The target is a DUF2911 domain-containing protein from an unclassified Reichenbachiella.

Target sequence: MNMKLSSRWVLVVILTPLALSGCYRPEYPSKFISSDLREFESYQKKCASRPSPPARSLTTIDRTDIFVTYSQPAVKERKIWGGLVPYHKVWRTGANEATVLSATGDILVNGDTLLAGNYALYTIPAEDKWTVILNTKYEVWGAYDYDQSLDVLRFDVVPTIVPDISERLTFEVDETGIVYFAWDRLRFDFKVQPL

Starting minibinder sequence: MVKAEDLLTPEEIEQFIEYYKKIEKALGIKKLSDDEIIYVLDKFLSPDSKGGLTFKEWLIKEYGMTPKQAYMVMLGVQDFLMQ

Here is the predicted structure of the unmutated complex.
């Protein structure tokens, strides 16, 4: 009899022996998304040697903190788009922990309202246009437990291809509220601003 | 064409083989030899090596996996390589 496995259960069973450091385990690492930067930095230090280390970019606009927390896979001479990251499939826009967009106050994201909180940031990669998805179930590892019914915003971004390779997947939230994404030769951005 | 030995150490390839065997057990799919497991990894790493098929489509055709099994294998291979 084949045991019917959820995506999360299969991930936990398969990955537990490979991730014996303190950087992966069945329980979600709460310090990854902590608004206390010392707790995040403690987690970041603990996980500094894993192949895709955690990172964060933070800006403060009008007393609202807006930040993206993620893990940074490397290109490592691999085919990324249409290879390691397939087109037309929901992707956690990073590695390990799902990417999280956080705001300490209500914000606009490309003109749409997002209430203060934490949101998993998924994307659906495609050749001409990507969909960015913000979802209230943010304490997840990868896209395995993605639940579309918990999406609060979806919007499109138009990727650009540049000659320079960004070896590490990188988000940057600048002081004007532009969120930049770079990995491999692919770039996109979107705008955030406080209400 | 990119092969597993071009991108991973022998130790990482051994870790992948053990990891893939756990996927096989968890999903109840056909057990492959170590060499066949490396061949699966090679096929993932070289997107143009499957005669126009995606990795999922190739898994279904080559090994008779269901679409759900092939998707879970694909996610598992992706996660190993990104961890």
């Amino acid at each position: 009899m084949n045991m019917k496995l959820s995506s999360r259960w299969v991930l936990v069973v398969i990955l537990t022996p490979l991730a014996l450091s303190g950087c992966y385990r069945p329980e979600y690492p709460s310090k990854f998304i902590s608004s206390d930067l010392r707790e995040f930095e403690s987690y970041q230090k603990k996980c500094a040697s894993r192949p895709s280390p955690p990172a964060r970019s933070l800006t403060t606009i009008d007393r609202t903190d807006i930040f993206v927390t993620y893990s940074q896979p490397a290109v490592k001479e691999r085919k990324i788009w249409g290879g390691l990251v397939p087109y037309h499939k929901v992707w956690r826009t990073g590695a390990n922990e799902a990417t999280v967009l956080s705001a300490t106050g209500d914000i606009l994201v490309n003109g749409d309202t997002l209430l203060a909180g934490n949101y998993a940031l998924y994307t659906i990669p495609a050749e001409d246009k990507w969909t960015v998805i913000l979802n209230t179930k943010y304490e997840v590892w990868g896209a395995y437990d993605y639940d579309q019914s918990l999406d609060v915003l979806r919007f499109d971004v138009v990727p650009t291809i540049v000659p320079d390779i960004s070896e590490r997947l990188t988000f940057e939230v600048d002081e004007t509220g532009i969120v930049y994404f770079a990995w491999d030769r692919l770039r996109f951005d979107f705008k955030v601003q406080p209400l | 064409m990119v092969k597993a030995e071009d991108l991973l150490t022998p130790e990482e390839i051994e870790q992948f083989i053990e990891y893939y065997k756990k996927i096989e057990k968890a999903l109840g799919i056909k057990k492959l030899s170590d060499d066949e497991i490396i061949y699966v990894l090679d096929k993932f790493l070289s997107p143009d090596s499957k005669g126009g098929l995606t990795f999922k489509e190739w898994l279904i055709k080559e090994y008779g996996m269901t679409p759900k099994q092939a998707y879970m294998v694909m996610l598992g291979v992706q996660d190993f390589l990104m961890q």

Every structure and effect described here was computed rather than measured.

## Variant 1: Y19L/I23L/M82L

In the binder's first helix, Tyr19 packed against the target's Ile14 and Leu15, and Ile23 grazed Ile14. Met82, in the fourth helix, lay against the target's Leu84, Ala95 and Trp183. Predicted affinity was essentially unchanged, so the starting design was kept. Leu19 lost Leu15, while Leu82 traded Ala95 and Trp183 for Pro73.

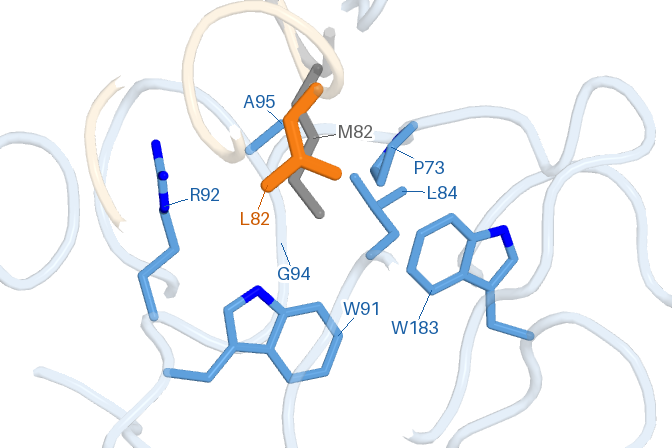
M82L, with the old side chain gray, the new one orange, and target residues including Pro73, Leu84 and Trp183 blue. Here and below, any dashes link polar atoms that lie close in one sampled model; the text counts only contacts that most of the models share.

## Variant 2: L75K/F80M/L81V

In the fourth helix, Leu75 rested on the target's Tyr144 and Leu81 on its Leu84, while Phe80 had no steady contact. Computed binding went down sharply, and no reliable pose emerged. Replacing the leucines with a charged and a smaller residue may have weakened hydrophobic packing.

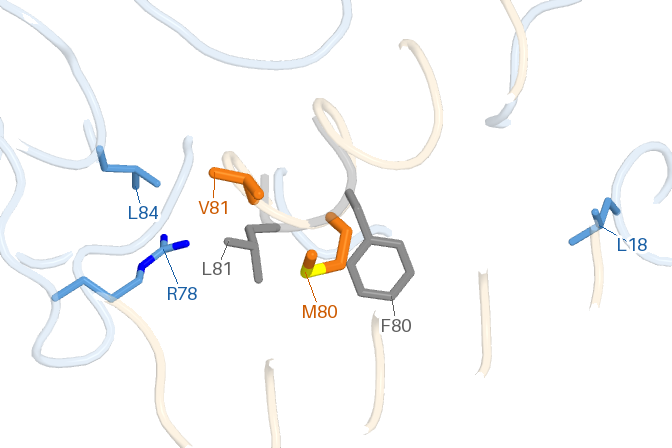
L81V and F80M with the target's Leu18, Arg78 and Leu84.

## Variant 3: I23L/M82L

This variant repeated the Ile23 and Met82 substitutions but kept Tyr19. Predicted affinity rose, making it the best design so far. Leu23 packed on the target's Ile14, and Leu82 on Pro73, Leu84 and Ala95. Only position 19 differed from variant 1, so Y19L had cancelled the gain, perhaps because leucine covers less of the target's hydrophobic helix.

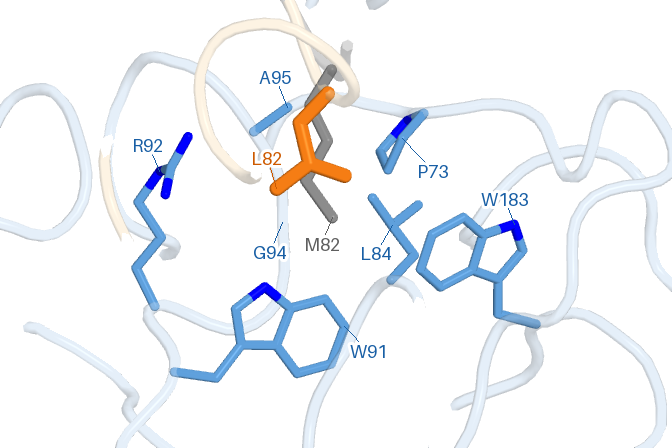
M82L among the target's Pro73, Leu84, Ala95 and Trp183.

## Variant 4: L7A/L75T/D79Q

The binder's Leu7, in a loop, lay against the target's Glu77 and Arg78. Leu75 covered the target's Ala143 and Tyr144, and Asp79 formed a salt bridge with its Arg92. The predicted effect was strongly negative, leaving no trustworthy pose. Neutral glutamine cannot make that salt bridge, and the smaller side chains probably sacrificed packing too.

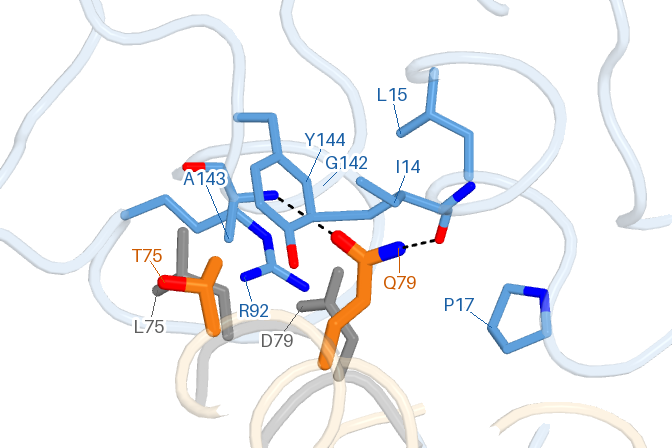
D79Q and L75T near the target's Arg92, Ala143 and Tyr144.

## Variant 5: L7T/Q78E/L81R

Alongside Leu7, this variant replaced Gln78, which hydrogen-bonded to the backbone of the target's Leu84, and Leu81, which packed on that residue. It was predicted to bind far more weakly and could not be placed with confidence. Charges may be costly beside this nonpolar residue, and glutamate lacks glutamine's hydrogen-bond donor.

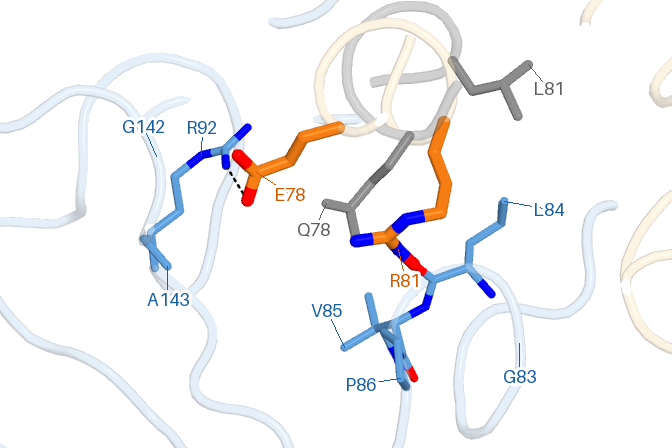
Q78E and L81R near the target's Leu84, Val85 and Pro86.

## Variant 6: Y19E/L75V/Q78F

Tyr19 packed on the target's Ile14, Leu75 on Ala143 and Tyr144, and Gln78 bonded to the Leu84 backbone. Predicted affinity fell steeply, with the pose uncertain. Plausibly, glutamate suited the hydrophobic helix poorly, valine was too short, or phenylalanine's inability to hydrogen-bond mattered.

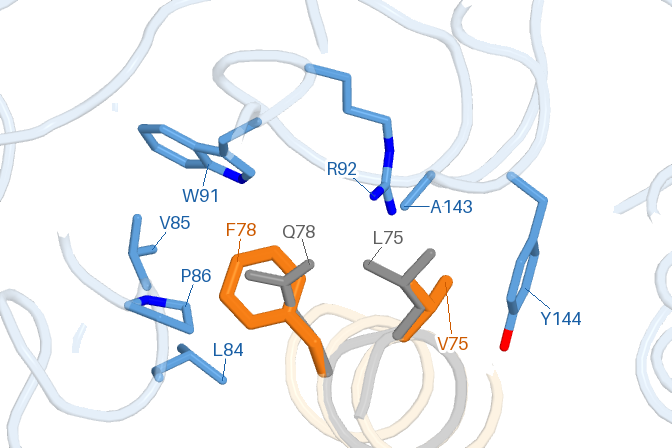
Q78F and L75V, laid onto the earlier design's pose, with the target's Leu84, Trp91 and Tyr144.

## Variant 7: K56E/M74F/L75Y

Lys56, in the third helix, sat near a like charge, the target's Lys89. Met74 only brushed the target's Pro86 and Lys89, and Leu75 lay on Ala143 and Tyr144. Computed binding went up, and all three substitutions were carried forward.

In a shifted pose, Glu56 formed a salt bridge with Lys89, and Phe74 packed on Pro86 and Lys89. Tyr75 kept leucine's partners, reached Lys89 and hydrogen-bonded to the target's Val90 backbone. Turning repulsion into attraction and adding broad aromatic surfaces could both have helped.

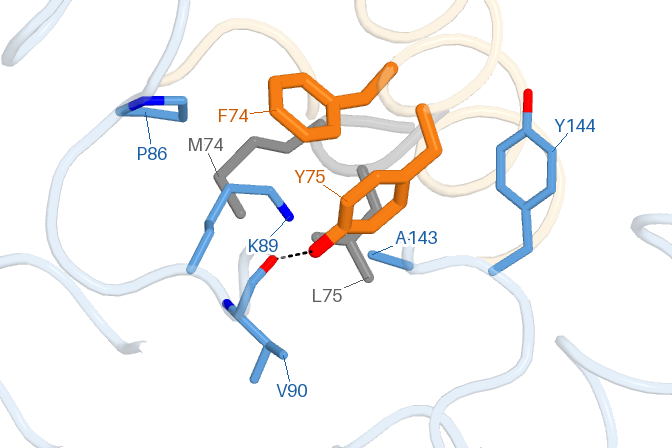
L75Y and M74F with the target's Pro86, Lys89, Val90 and Tyr144.

## Variant 8: L7Q/T9S/F44Y

Leu7 touched the target's Arg78, Thr9 had no steady partner, and Phe44, in the second helix, packed on the target's Leu84. The predicted effect was positive, and this became the best design so far.

Gln7 kept Arg78 and hydrogen-bonded to the target's Lys79 backbone. Tyr44 added Pro86 and a bond to the Leu84 backbone. The pose shifted, letting the binder's Tyr71 bond to the backbone of the target's Ala143 and Tyr144. Polar groups that satisfy exposed backbone while preserving packing probably suit these loops.

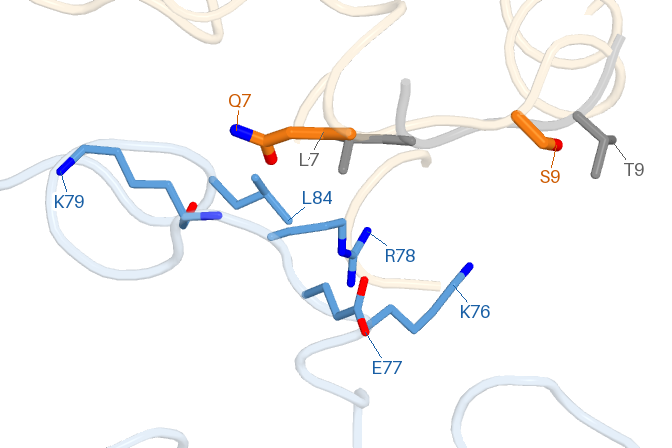
L7Q and T9S near the target's Glu77, Arg78 and Lys79.

## Variant 9: E11K/Q15E/D42E

Glu11 and Gln15 in the first helix, and Asp42 in the second, made no steady target contact. The variant was predicted to bind more tightly and was retained. The new residues made none either. Elsewhere, the binder's Leu45 gained packing on the target's Leu84, while Gln78 lost its bond there. The contacts do not clearly explain the gain.

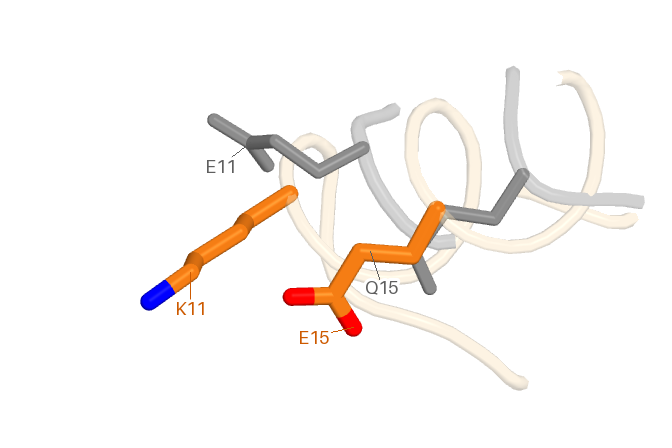
E11K and Q15E, with no target residue close enough to be drawn.

## Variant 10: Q7Y/E56D

Gln7 engaged the target's Arg78 and Lys79, and Glu56 paired with its Lys89. Predicted affinity fell. Asp56 kept the salt bridge, but Tyr7 retained only the Arg78 packing, and the pose moved. Losing the Lys79 backbone bond is a possible cause, as is aspartate's shorter reach.

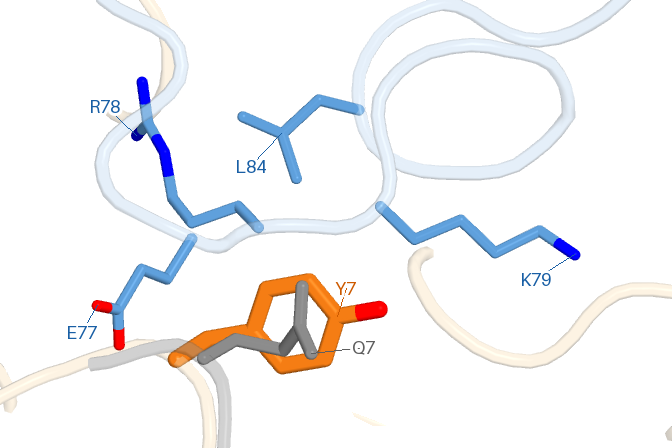
Q7Y beside the target's Arg78 and Lys79.

## Variant 11: D6A/L27M/Y44R

Asp6 skimmed the target's Glu77, Leu27 had no steady contact, and Tyr44 engaged the target's Leu84 and Pro86. The predicted effect was strongly negative. Arg44 bonded to the Gly83 and Leu84 backbone, but neither it nor Leu45 packed on Leu84, and Gln7 lost its backbone bond. Hydrogen bonding apparently could not replace the ring's packing.

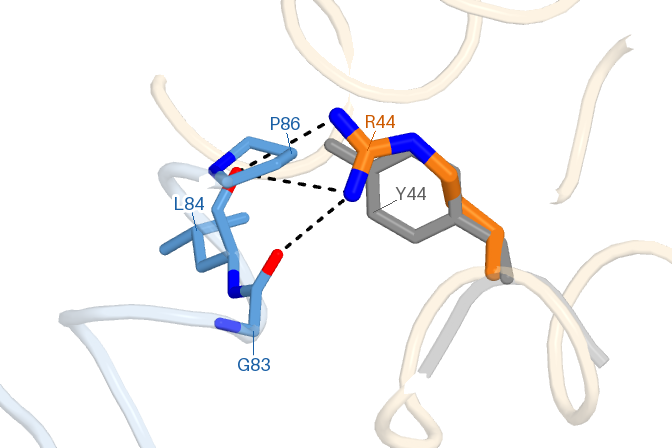
Y44R near the target's Gly83, Leu84 and Pro86, with the old binder laid onto the new pose.

## Variant 12: D48E/Y63F/F74M

Of these binder residues, only Phe74 steadily touched the target, at Pro86 and Lys89. Computed binding went down. Met74 kept Lys89 but lost Pro86, and the altered pose broke the bonds from Gln7 and Tyr71 to the target's backbone. A flat ring may fit against proline better than a flexible chain.

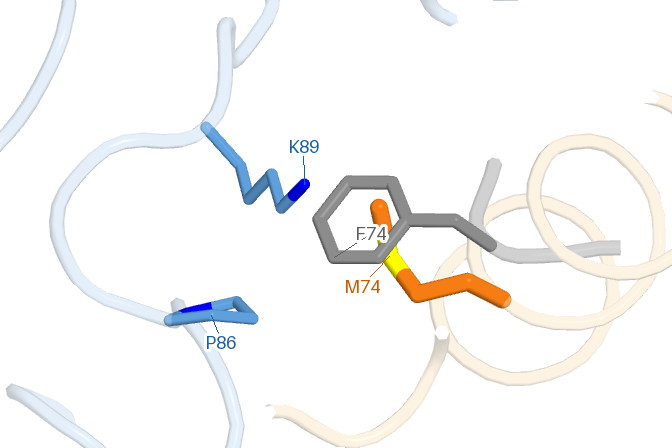
F74M with the target's Pro86 and Lys89.

## Variant 13: Y19W/M72L/F74Q

Tyr19 lay on the target's Ile14, Met72 on Val10 and Tyr144, and Phe74 on Pro86 and Lys89. This combination was predicted to bind more weakly. All three replacements made only glancing contact, suggesting a loss of snug packing that even the larger tryptophan did not restore.

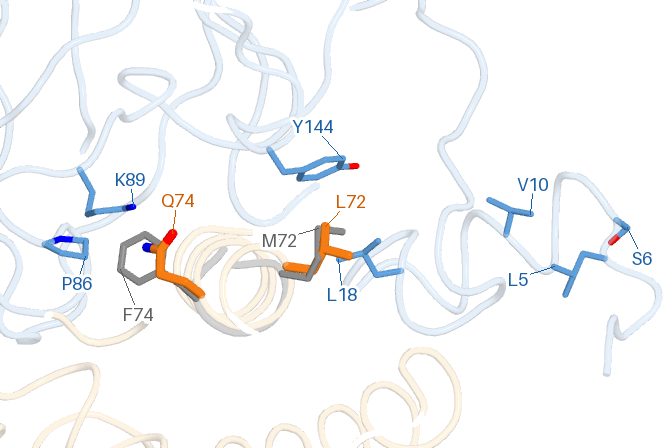
M72L and F74Q with the target's Val10, Pro86, Lys89 and Tyr144.

## Variant 14: Q7L/Y44F/Y71D

Gln7, Tyr44 and Tyr71 each hydrogen-bonded to the target's backbone, at Lys79, Leu84 and Ala143/Tyr144 respectively. Predicted affinity fell. Leu7 and Phe44 still packed but could not form those bonds, and Asp71 left Tyr144 for a salt bridge with the target's Lys89. That pairing apparently did not make up the loss.

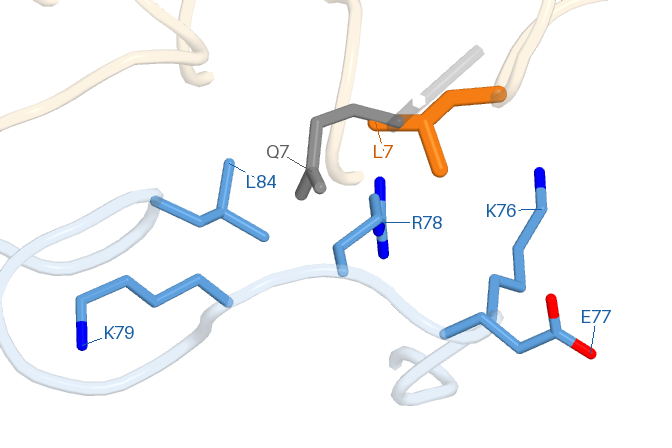
Q7L near the target's Glu77, Arg78 and Lys79.

## Variant 15: Y44D/P47N/D79E

Tyr44 covered the target's Leu84 and Pro86, the loop residue Pro47 touched its Gly82, and Asp79 engaged its Arg92 and Tyr144. Computed binding dropped sharply. In a shifted pose, Asn47 kept Gly82, and Glu79 kept the salt bridge but exchanged Tyr144 for Trp141 and Leu15. Asp44 merely grazed Gly83, so the missing ring is a likely contributor.

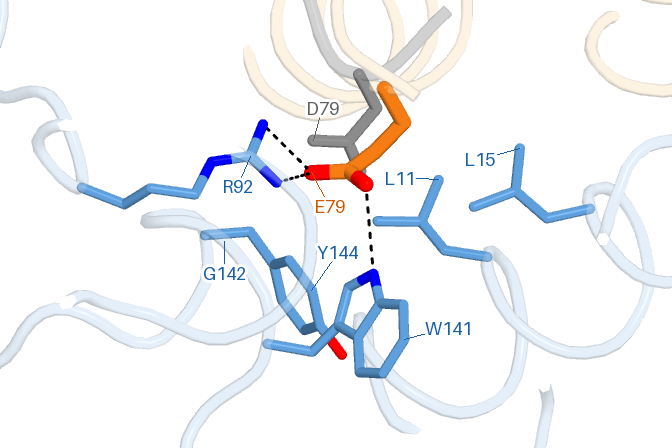
D79E with the target's Arg92, Trp141 and Tyr144.

## Variant 16: Y19P/Y44M/Y71V

These binder tyrosines contacted the target's Ile14, Leu84/Pro86 and Ala143/Tyr144, respectively. The predicted effect was large and negative. The pose moved, Pro19 and Val71 had no steady partners, and Met44 packed on Leu84 without a hydrogen bond. Beyond these losses, proline may have distorted the first helix.

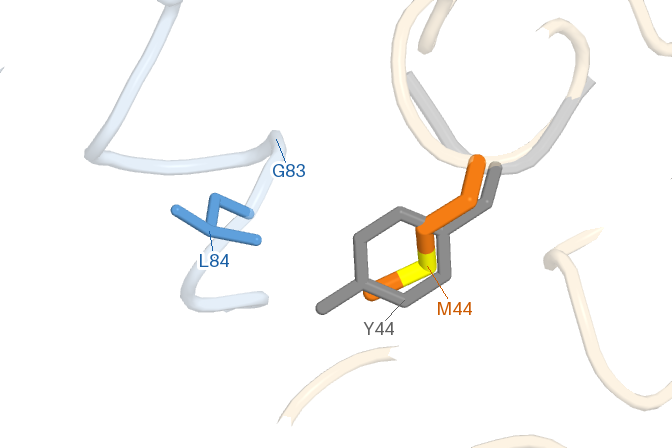
Y44M near the target's Gly83 and Leu84, with the old binder laid onto the new pose.

## Variant 17: Y39N/V77I/L81I

Tyr39 and Val77 lacked steady target contacts. Leu81 packed on the target's Leu84, and its backbone bonded to Arg78. Predicted affinity rose, and the substitutions were kept.

Ile81 retained the packing but lost the bond. In the shifted pose, the binder's Gln78 bonded to the target's Val90 backbone and packed on Trp91, while Asp79 gained a bond to Trp141, although other hydrogen bonds disappeared. The fourth helix may have seated better, but no single substitution can be credited.

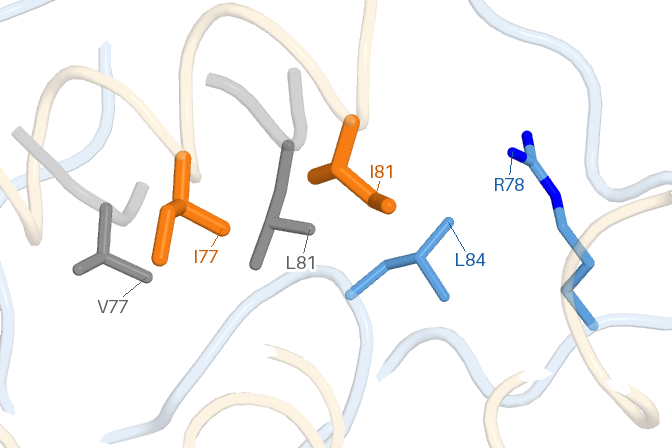
L81I and V77I with the target's Arg78 and Leu84.

## What the predictions favor

Variant 17 was the best design overall, with a confidently modelled interface and far tighter predicted binding than the start. It carried the substitutions of variants 3, 7, 8, 9 and 17.

Final sequence: MVKAEDQLSPKEIEEFIEYYKKLEKALGIKKLSDDEIINVLEKYLSPDSKGGLTFEEWLIKEYGMTPKQAYMVFYGIQDFILQ

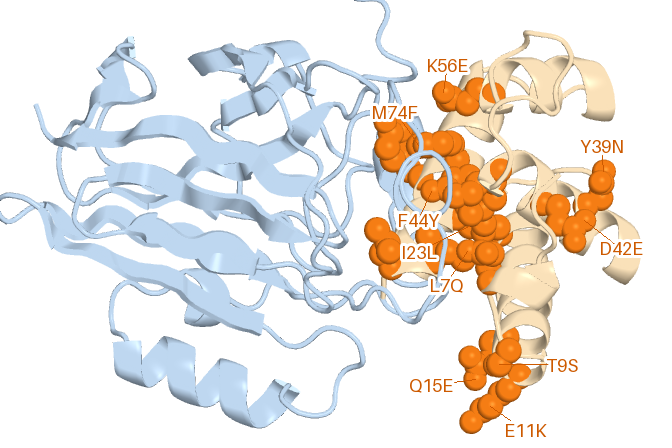
The final complex, with the target pale blue, the binder pale orange, and side chains that differ from the start as orange spheres.

Most of the modelled interface rested on the binder's fourth helix. The predictions favored aromatics there: Phe74 against the target's Pro86 and Lys89, and Tyr71 and Tyr75 against its Tyr144. Nonpolar Met72 also met Tyr144, while Ile81 and Leu82 covered the target's Leu84, joined by Tyr44 and Leu45 from the second helix.

Around this packing, the predictions favored side chains that hydrogen-bond to the target's backbone, namely Gln7, Gln78 and the tyrosines at 44, 71 and 75. They also favored acids facing its basic residues, with Glu56 at Lys89 and Asp79 at Arg92.

The changes to avoid appeared to be losing the ring at binder positions 44, 71 or 74, a small or charged residue at 75, a charge at 81, and replacing Gln78 or Asp79. Most were tested only in combination, so their individual costs remain uncertain. Only position 19 was isolated, and there the predictions preferred tyrosine to leucine.